# Designing a minibinder for the Luteibacter Trp repressor

A surface that mixes arginines with small polar groups and exposed hydrophobic side chains poses an awkward chemical problem. A binder has to cover the greasy parts without stranding the charged and polar ones away from water. The target here, the Trp operon repressor from Luteibacter, presented such a surface.

Target sequence: MKRRSLDPETPSDSAETSLCEALLGLSSVEEMRAFLHDLCTPAEIEVMVDRWRVVPHLLEGRSYREIHERTAVSITTIGRVARYLNQGNGGYMAAAARRNLGGDA

The starting design was a helical minibinder of 73 residues: SSEAERIYEDEIKFFVEFLIELVRSGNLEEAKELVELMDIEELDDAIKYAKMQSGEVSEKLIEILERAKREKQ

Modelled complex:
Amino acid sequence: MKRRSLDPETPSDSAETSLCEALLGLSSVEEMRAFLHDLCTPAEIEVMVDRWRVVPHLLEGRSYREIHERTAVSITTIGRVARYLNQGNGGYMAAAARRNLGGDA
Amino acid sequence: SSEAERIYEDEIKFFVEFLIELVRSGNLEEAKELVELMDIEELDDAIKYAKMQSGEVSEKLIEILERAKREKQ
């Protein structure tokens, strides 16, 4: 976003925390779906869903080719998820563990 | 849409960075397996992004990408 003619507040780490707290405060799949659709564009939702769909297949040890064929998700998306599972922030693993997805490493 | 195009471009850039890491660490077979699953449009865009970088690793990746592109044509 270009803001040369404005002098807006600088977002802080508390702004991201506030978003996380809003997400944590939702109490149902229906509330979460509504919030995500308000927050995100359709293209953003689609890519998030594709990324998440790949996680359990990778945790089960499926090959890149098998995942691509089963899901129709692009290899670039599959590669991204694989990289973050191995060298990311732990968020995929935390969510997968709470849902008992994939095999334990 | 232009949003979908920006997302795609970010995915390609990130994927090229991943392929560079694989080549740098000597994981050429994994890099080739991934590259073989790319379509022509993805290969063209990946080659463009790899050429924006310099060094022996990016040159090796470009060779792998261009070979895969020739095999699909």

Each variant was made from the best design so far, called the parent, and compared with it. All structures and binding effects described here came from computation, with no laboratory measurement.

Variant 1. Glu21 to Asn, in the binder's first helix, was predicted to impair binding. The glutamate had formed a salt bridge with target Arg83, whereas the shorter, neutral asparagine found no lasting partner. Losing that bridge was the likely cost, although contacts also shifted elsewhere, including some lost packing against target Tyr64 and Ile75. The starting design remained the parent.

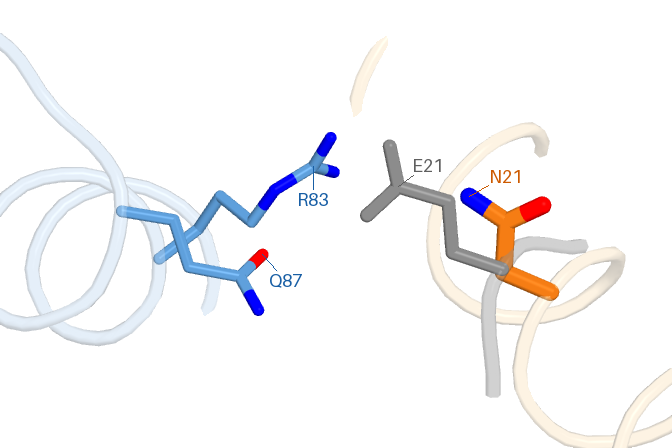
Binder Glu21 to Asn near target Arg83 and Gln87, with the old side chain in gray, the new one in orange and target residues in blue. Throughout, dashed lines are the polar contacts of just the one model drawn; only those that persist from model to model count as bonds in the text.

Variant 2. Leu34 to Met, in the second helix, had a positive predicted effect. Both side chains rested against target Tyr64 and Ile75, and binder Glu11 lost its salt bridge to target Arg80, so the contacts offered no clear explanation. The flexible, unbranched methionine may have fitted this hydrophobic patch more comfortably. The mutation was carried forward.

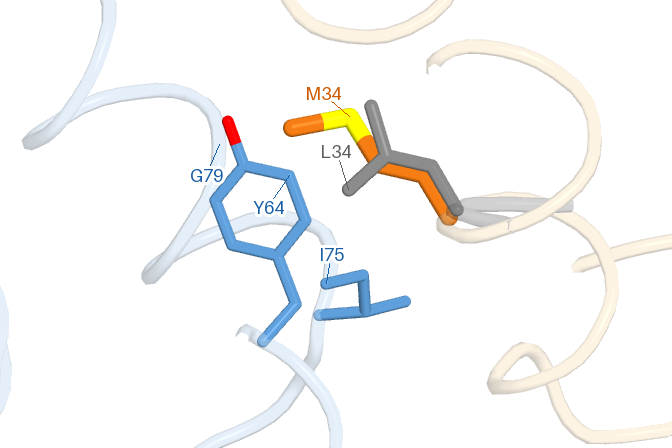
Binder Leu34 to Met, with target Tyr64, Ile75 and Gly79.

Variant 3. Phe18 to Tyr, in the first helix, made the design more likely to bind, by the model. The ring lay against target Gly79 and Arg83 before and after. An added hydroxyl might suit the polar surroundings of an arginine, but no new hydrogen bond to the target appeared. Tyr18 joined Met34 in the parent.

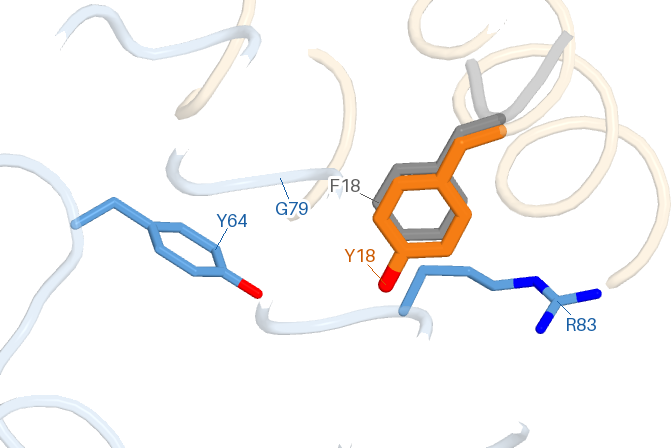
Binder Phe18 to Tyr, with target Tyr64, Gly79 and Arg83.

Variant 4. For Glu42 to Leu, in the third helix, the predicted effect was strongly negative. The glutamate had only grazed target Ser74, Ile75 and Thr76. Leucine settled against Thr76, while binder Glu3 lost its contacts, including a hydrogen bond to target Thr41. The new hydrophobic contact may have come at the expense of the fit elsewhere, and the mutation was dropped.

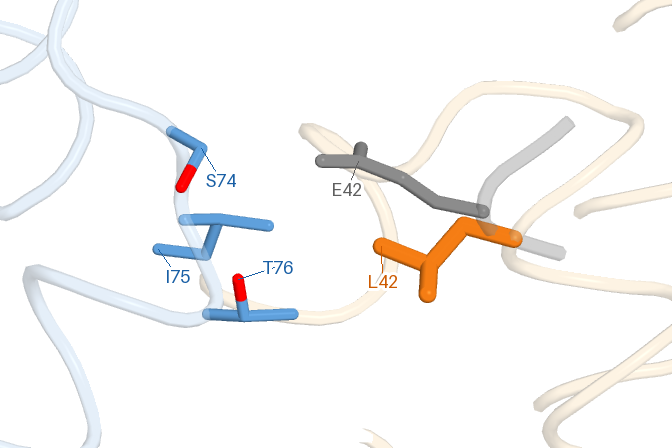
Binder Glu42 to Leu, with target Ser74, Ile75 and Thr76.

Variant 5. Phe15 to Leu, in the first helix, was predicted to impair binding severely. The phenylalanine had spanned target Ile75, Thr76 and Gly79, but leucine reached only Thr76. Binder Ile12 also came into contact with that threonine, apparently without making up for the broad coverage of the ring. Phe15 stayed.

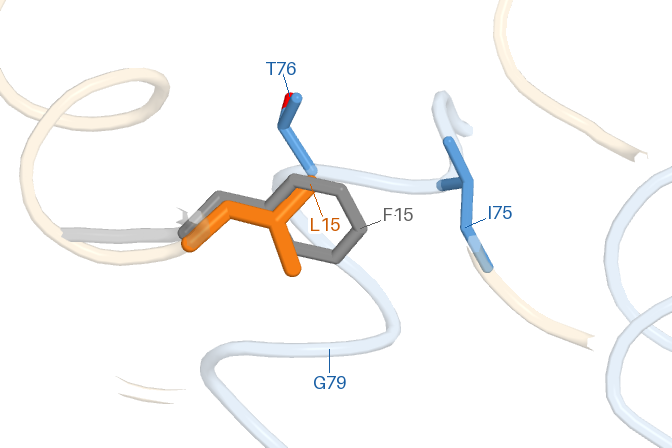
Binder Phe15 to Leu, with target Ile75, Thr76 and Gly79.

Variant 6. Ile7 to Phe and Glu11 to Gln, both in the first helix, left the design far less likely to bind, by the model. Isoleucine had nestled against target Ala43, Glu44 and Val47, of which the bulkier ring kept only Val47. Position 11 traded its salt bridge with target Arg51 for hydrogen bonds and packing with target Thr76 and Thr77. Either loss could have been responsible, and neither mutation was kept.

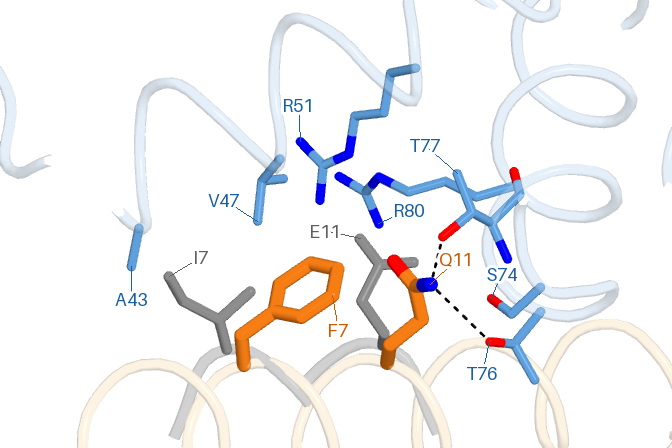
Binder Ile7 to Phe and Glu11 to Gln, with target residues including Ala43, Val47, Arg51, Thr76 and Thr77.

Variant 7. With Glu42 to Gln, the predicted effect was roughly neutral. Glutamine brushed target Ser74, Ile75 and Thr76 just as glutamate had. Since it preserved length and polarity while removing the charge, the charge itself seemed dispensable here. The parent was unchanged.

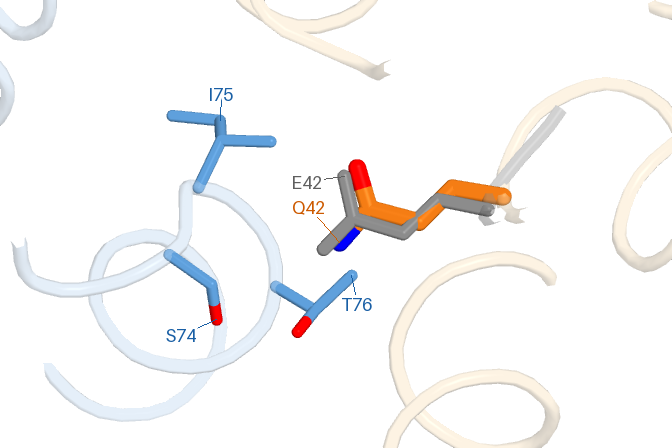
Binder Glu42 to Gln, with target Ser74, Ile75 and Thr76.

Variant 8. Glu33 to Arg, in the second helix, together with Glu42 to Asp had a large negative predicted effect. Position 33 lost its faint contact with target Tyr64, and position 42 no longer reached the target stretch from Ser74 to Thr76. Such marginal contacts did not readily explain so large a drop. Both mutations were discarded.

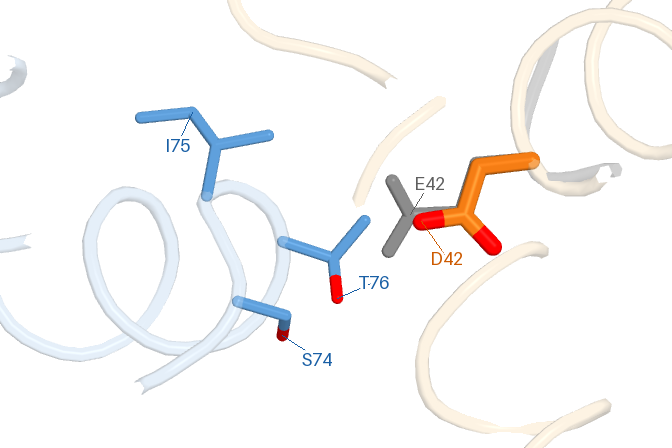
Binder Glu42 to Asp, one of the two mutations, with target Ser74, Ile75 and Thr76.

Variant 9. Gln53 to His, in a loop, and Glu63 to Lys, in the fourth helix, left predicted binding about the same. Neither position engaged the target consistently before or after, which probably explained the tolerance. The pair was not carried forward.

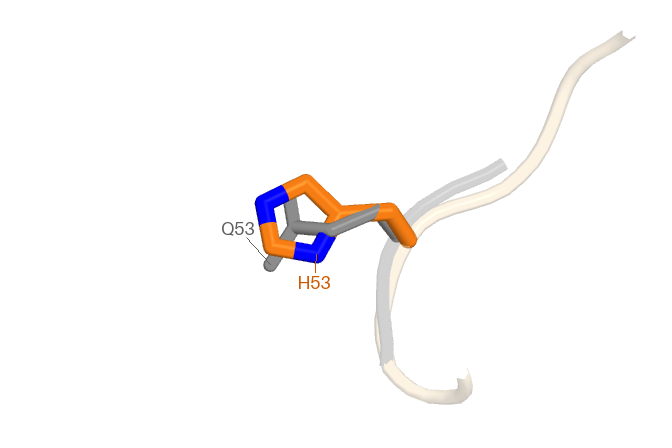
Binder Gln53 to His, with no target residue near enough to be drawn.

Variant 10. Glu42 to Asp on its own was predicted to impair binding. Aspartate kept the charge but was one carbon shorter, and it skimmed only target Thr76. Taken with the glutamine and leucine results, this suggested a need for both reach and polarity. The penalty was milder than in variant 8, hinting that binder Arg33 had added to the damage there. Glu42 was retained.

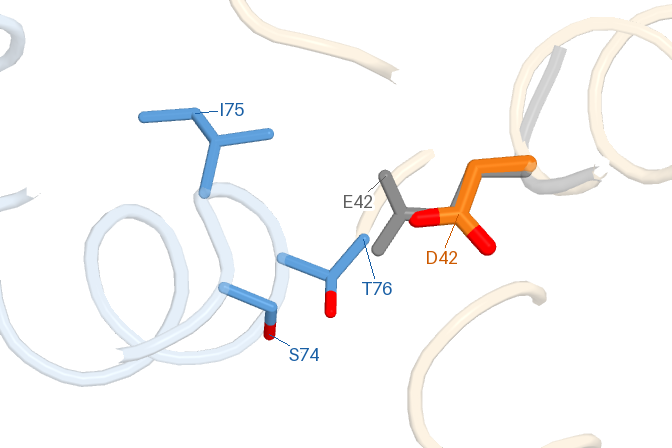
Binder Glu42 to Asp, with target Ser74, Ile75 and Thr76.

Variant 11. Glu30 to Arg, in the second helix, combined with Glu42 to Leu made binding much less likely, by the model. Arginine still leaned on target Tyr64 but lost the glutamate's hydrogen bond to it, and leucine again met target Thr76. Binder Phe15 and Met38 lost contact with target Gly79 and Ile75, respectively. Leu42 had been very costly alone, so the arginine's share was unclear. The parent stood.

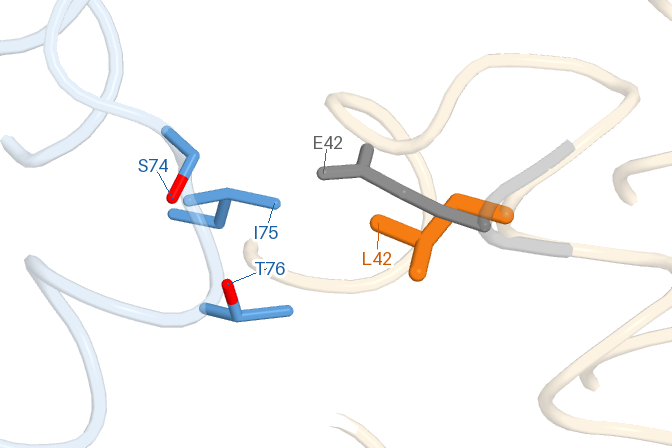
Binder Glu42 to Leu, one of the two mutations, with target Ser74, Ile75 and Thr76.

Variant 12. Glu21 to Asn, now tried in the parent carrying Tyr18 and Met34, again had a negative predicted effect. The salt bridge to target Arg83 disappeared, and binder Phe15 slipped off target Gly79. Seeing the same result in two backgrounds strengthened the inference that the bridge mattered, and Glu21 stayed.

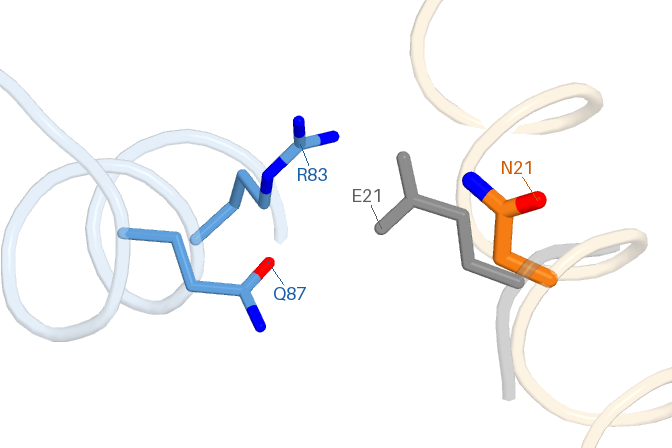
Binder Glu21 to Asn, with target Arg83 and Gln87.

Variant 13. Glu30 to Lys made the design less likely to bind, by the model. Like arginine, lysine lay against target Tyr64 without hydrogen bonding to it, and binder Phe15 again lost target Gly79. A carboxylate can accept a hydrogen bond from a tyrosine hydroxyl, which neither positively charged side chain can do, and that may have been the difference. The mutation was set aside.

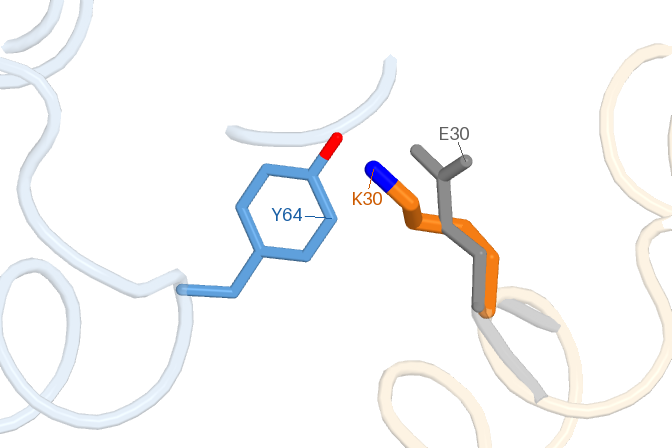
Binder Glu30 to Lys, with target Tyr64.

Variant 14. Glu21 to Arg plus Glu42 to Met was predicted to impair binding greatly. The new arginine hydrogen bonded to target Gln87 but put a positive charge beside target Arg83, where a salt bridge had been. Methionine kept the light contacts of position 42, while binder Met38 lost target Ile75. Charge repulsion was a plausible cause, though neither mutation was tested alone. Neither was kept.

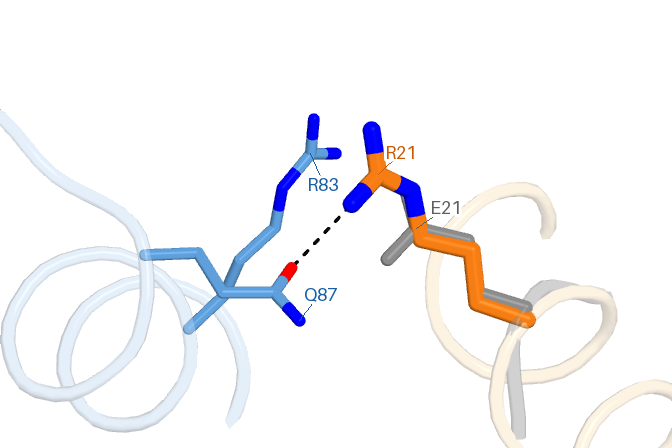
Binder Glu21 to Arg, with target Arg83 and Gln87.

Variant 15. Glu3 to Asp and Phe14 to Glu, both in the first helix, were predicted to improve binding. Aspartate kept the hydrogen bond and packing with target Thr41 and no longer pressed against target Glu44, although the two negative charges remained close. Position 14 gave up packing on target Arg80, Arg83 and Tyr84 for a salt bridge with Arg80, and binder Glu11 gained contact with target Thr77. Pairing that arginine's charge was an attractive explanation, but the two mutations could not be separated. Both entered the parent.

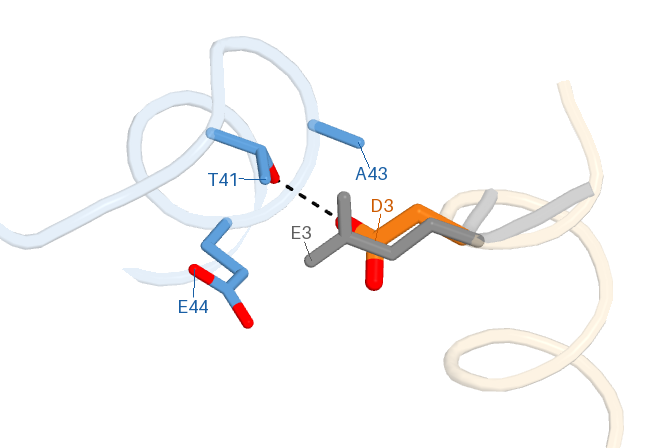
Binder Glu3 to Asp, with target Thr41, Ala43 and Glu44.

Variant 16. For Glu30 to Gly with Glu33 to His, the predicted effect was negative. Both positions lost touch with target Tyr64. Binder Phe15 and Tyr18 also came away from target Gly79, as did binder Leu37 from target His68. Besides removing a hydrogen bond, glycine may have loosened the second helix, although its effect was not isolated. The parent was retained.

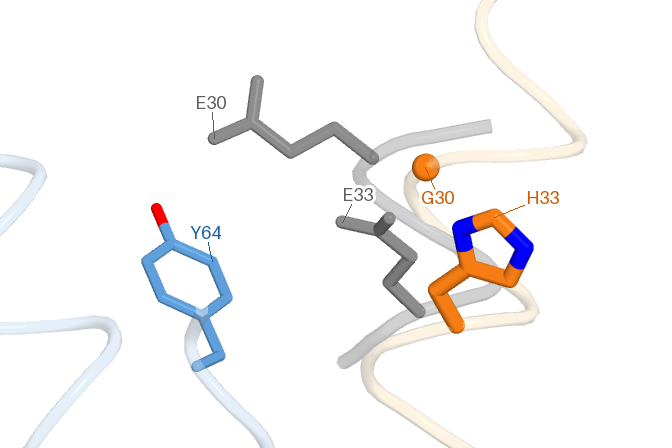
Binder Glu30 to Gly and Glu33 to His, with target Tyr64.

The best design overall was variant 15, which carried Glu3 to Asp, Phe14 to Glu, Phe18 to Tyr and Leu34 to Met. By the model, it was far more likely to bind than the starting design, and its interface was predicted with confidence.

Its sequence: SSDAERIYEDEIKEFVEYLIELVRSGNLEEAKEMVELMDIEELDDAIKYAKMQSGEVSEKLIEILERAKREKQ

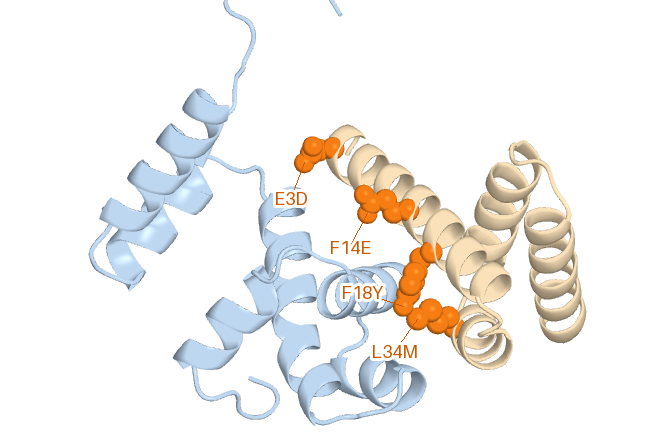
The whole final complex, with the target in pale blue, the binder in pale orange and side chains that differ from the start as orange spheres.

For this target, the predictions favored hydrophobic packing flanked by acidic side chains. In the best design, binder Ile7 sat against target Ala43, Glu44 and Val47, the rings of binder Phe15 and Tyr18 covered the surface around target Gly79, and binder Met34, Leu37 and Met38 gathered around target Ile75. Binder glutamates 11, 14, 21 and 36 paired with target Arg51, Arg80, Arg83 and Arg65, respectively, with the clearest evidence for Glu21. Binder Asp3 and Glu30 added hydrogen bonds to target Thr41 and Tyr64.

The predictions also favored a long polar side chain, Glu or Gln, at binder position 42, despite its light contact. They argued against Leu or Asp there, against shrinking the ring at position 15 to Leu, and against giving up the glutamates at positions 21 and 30.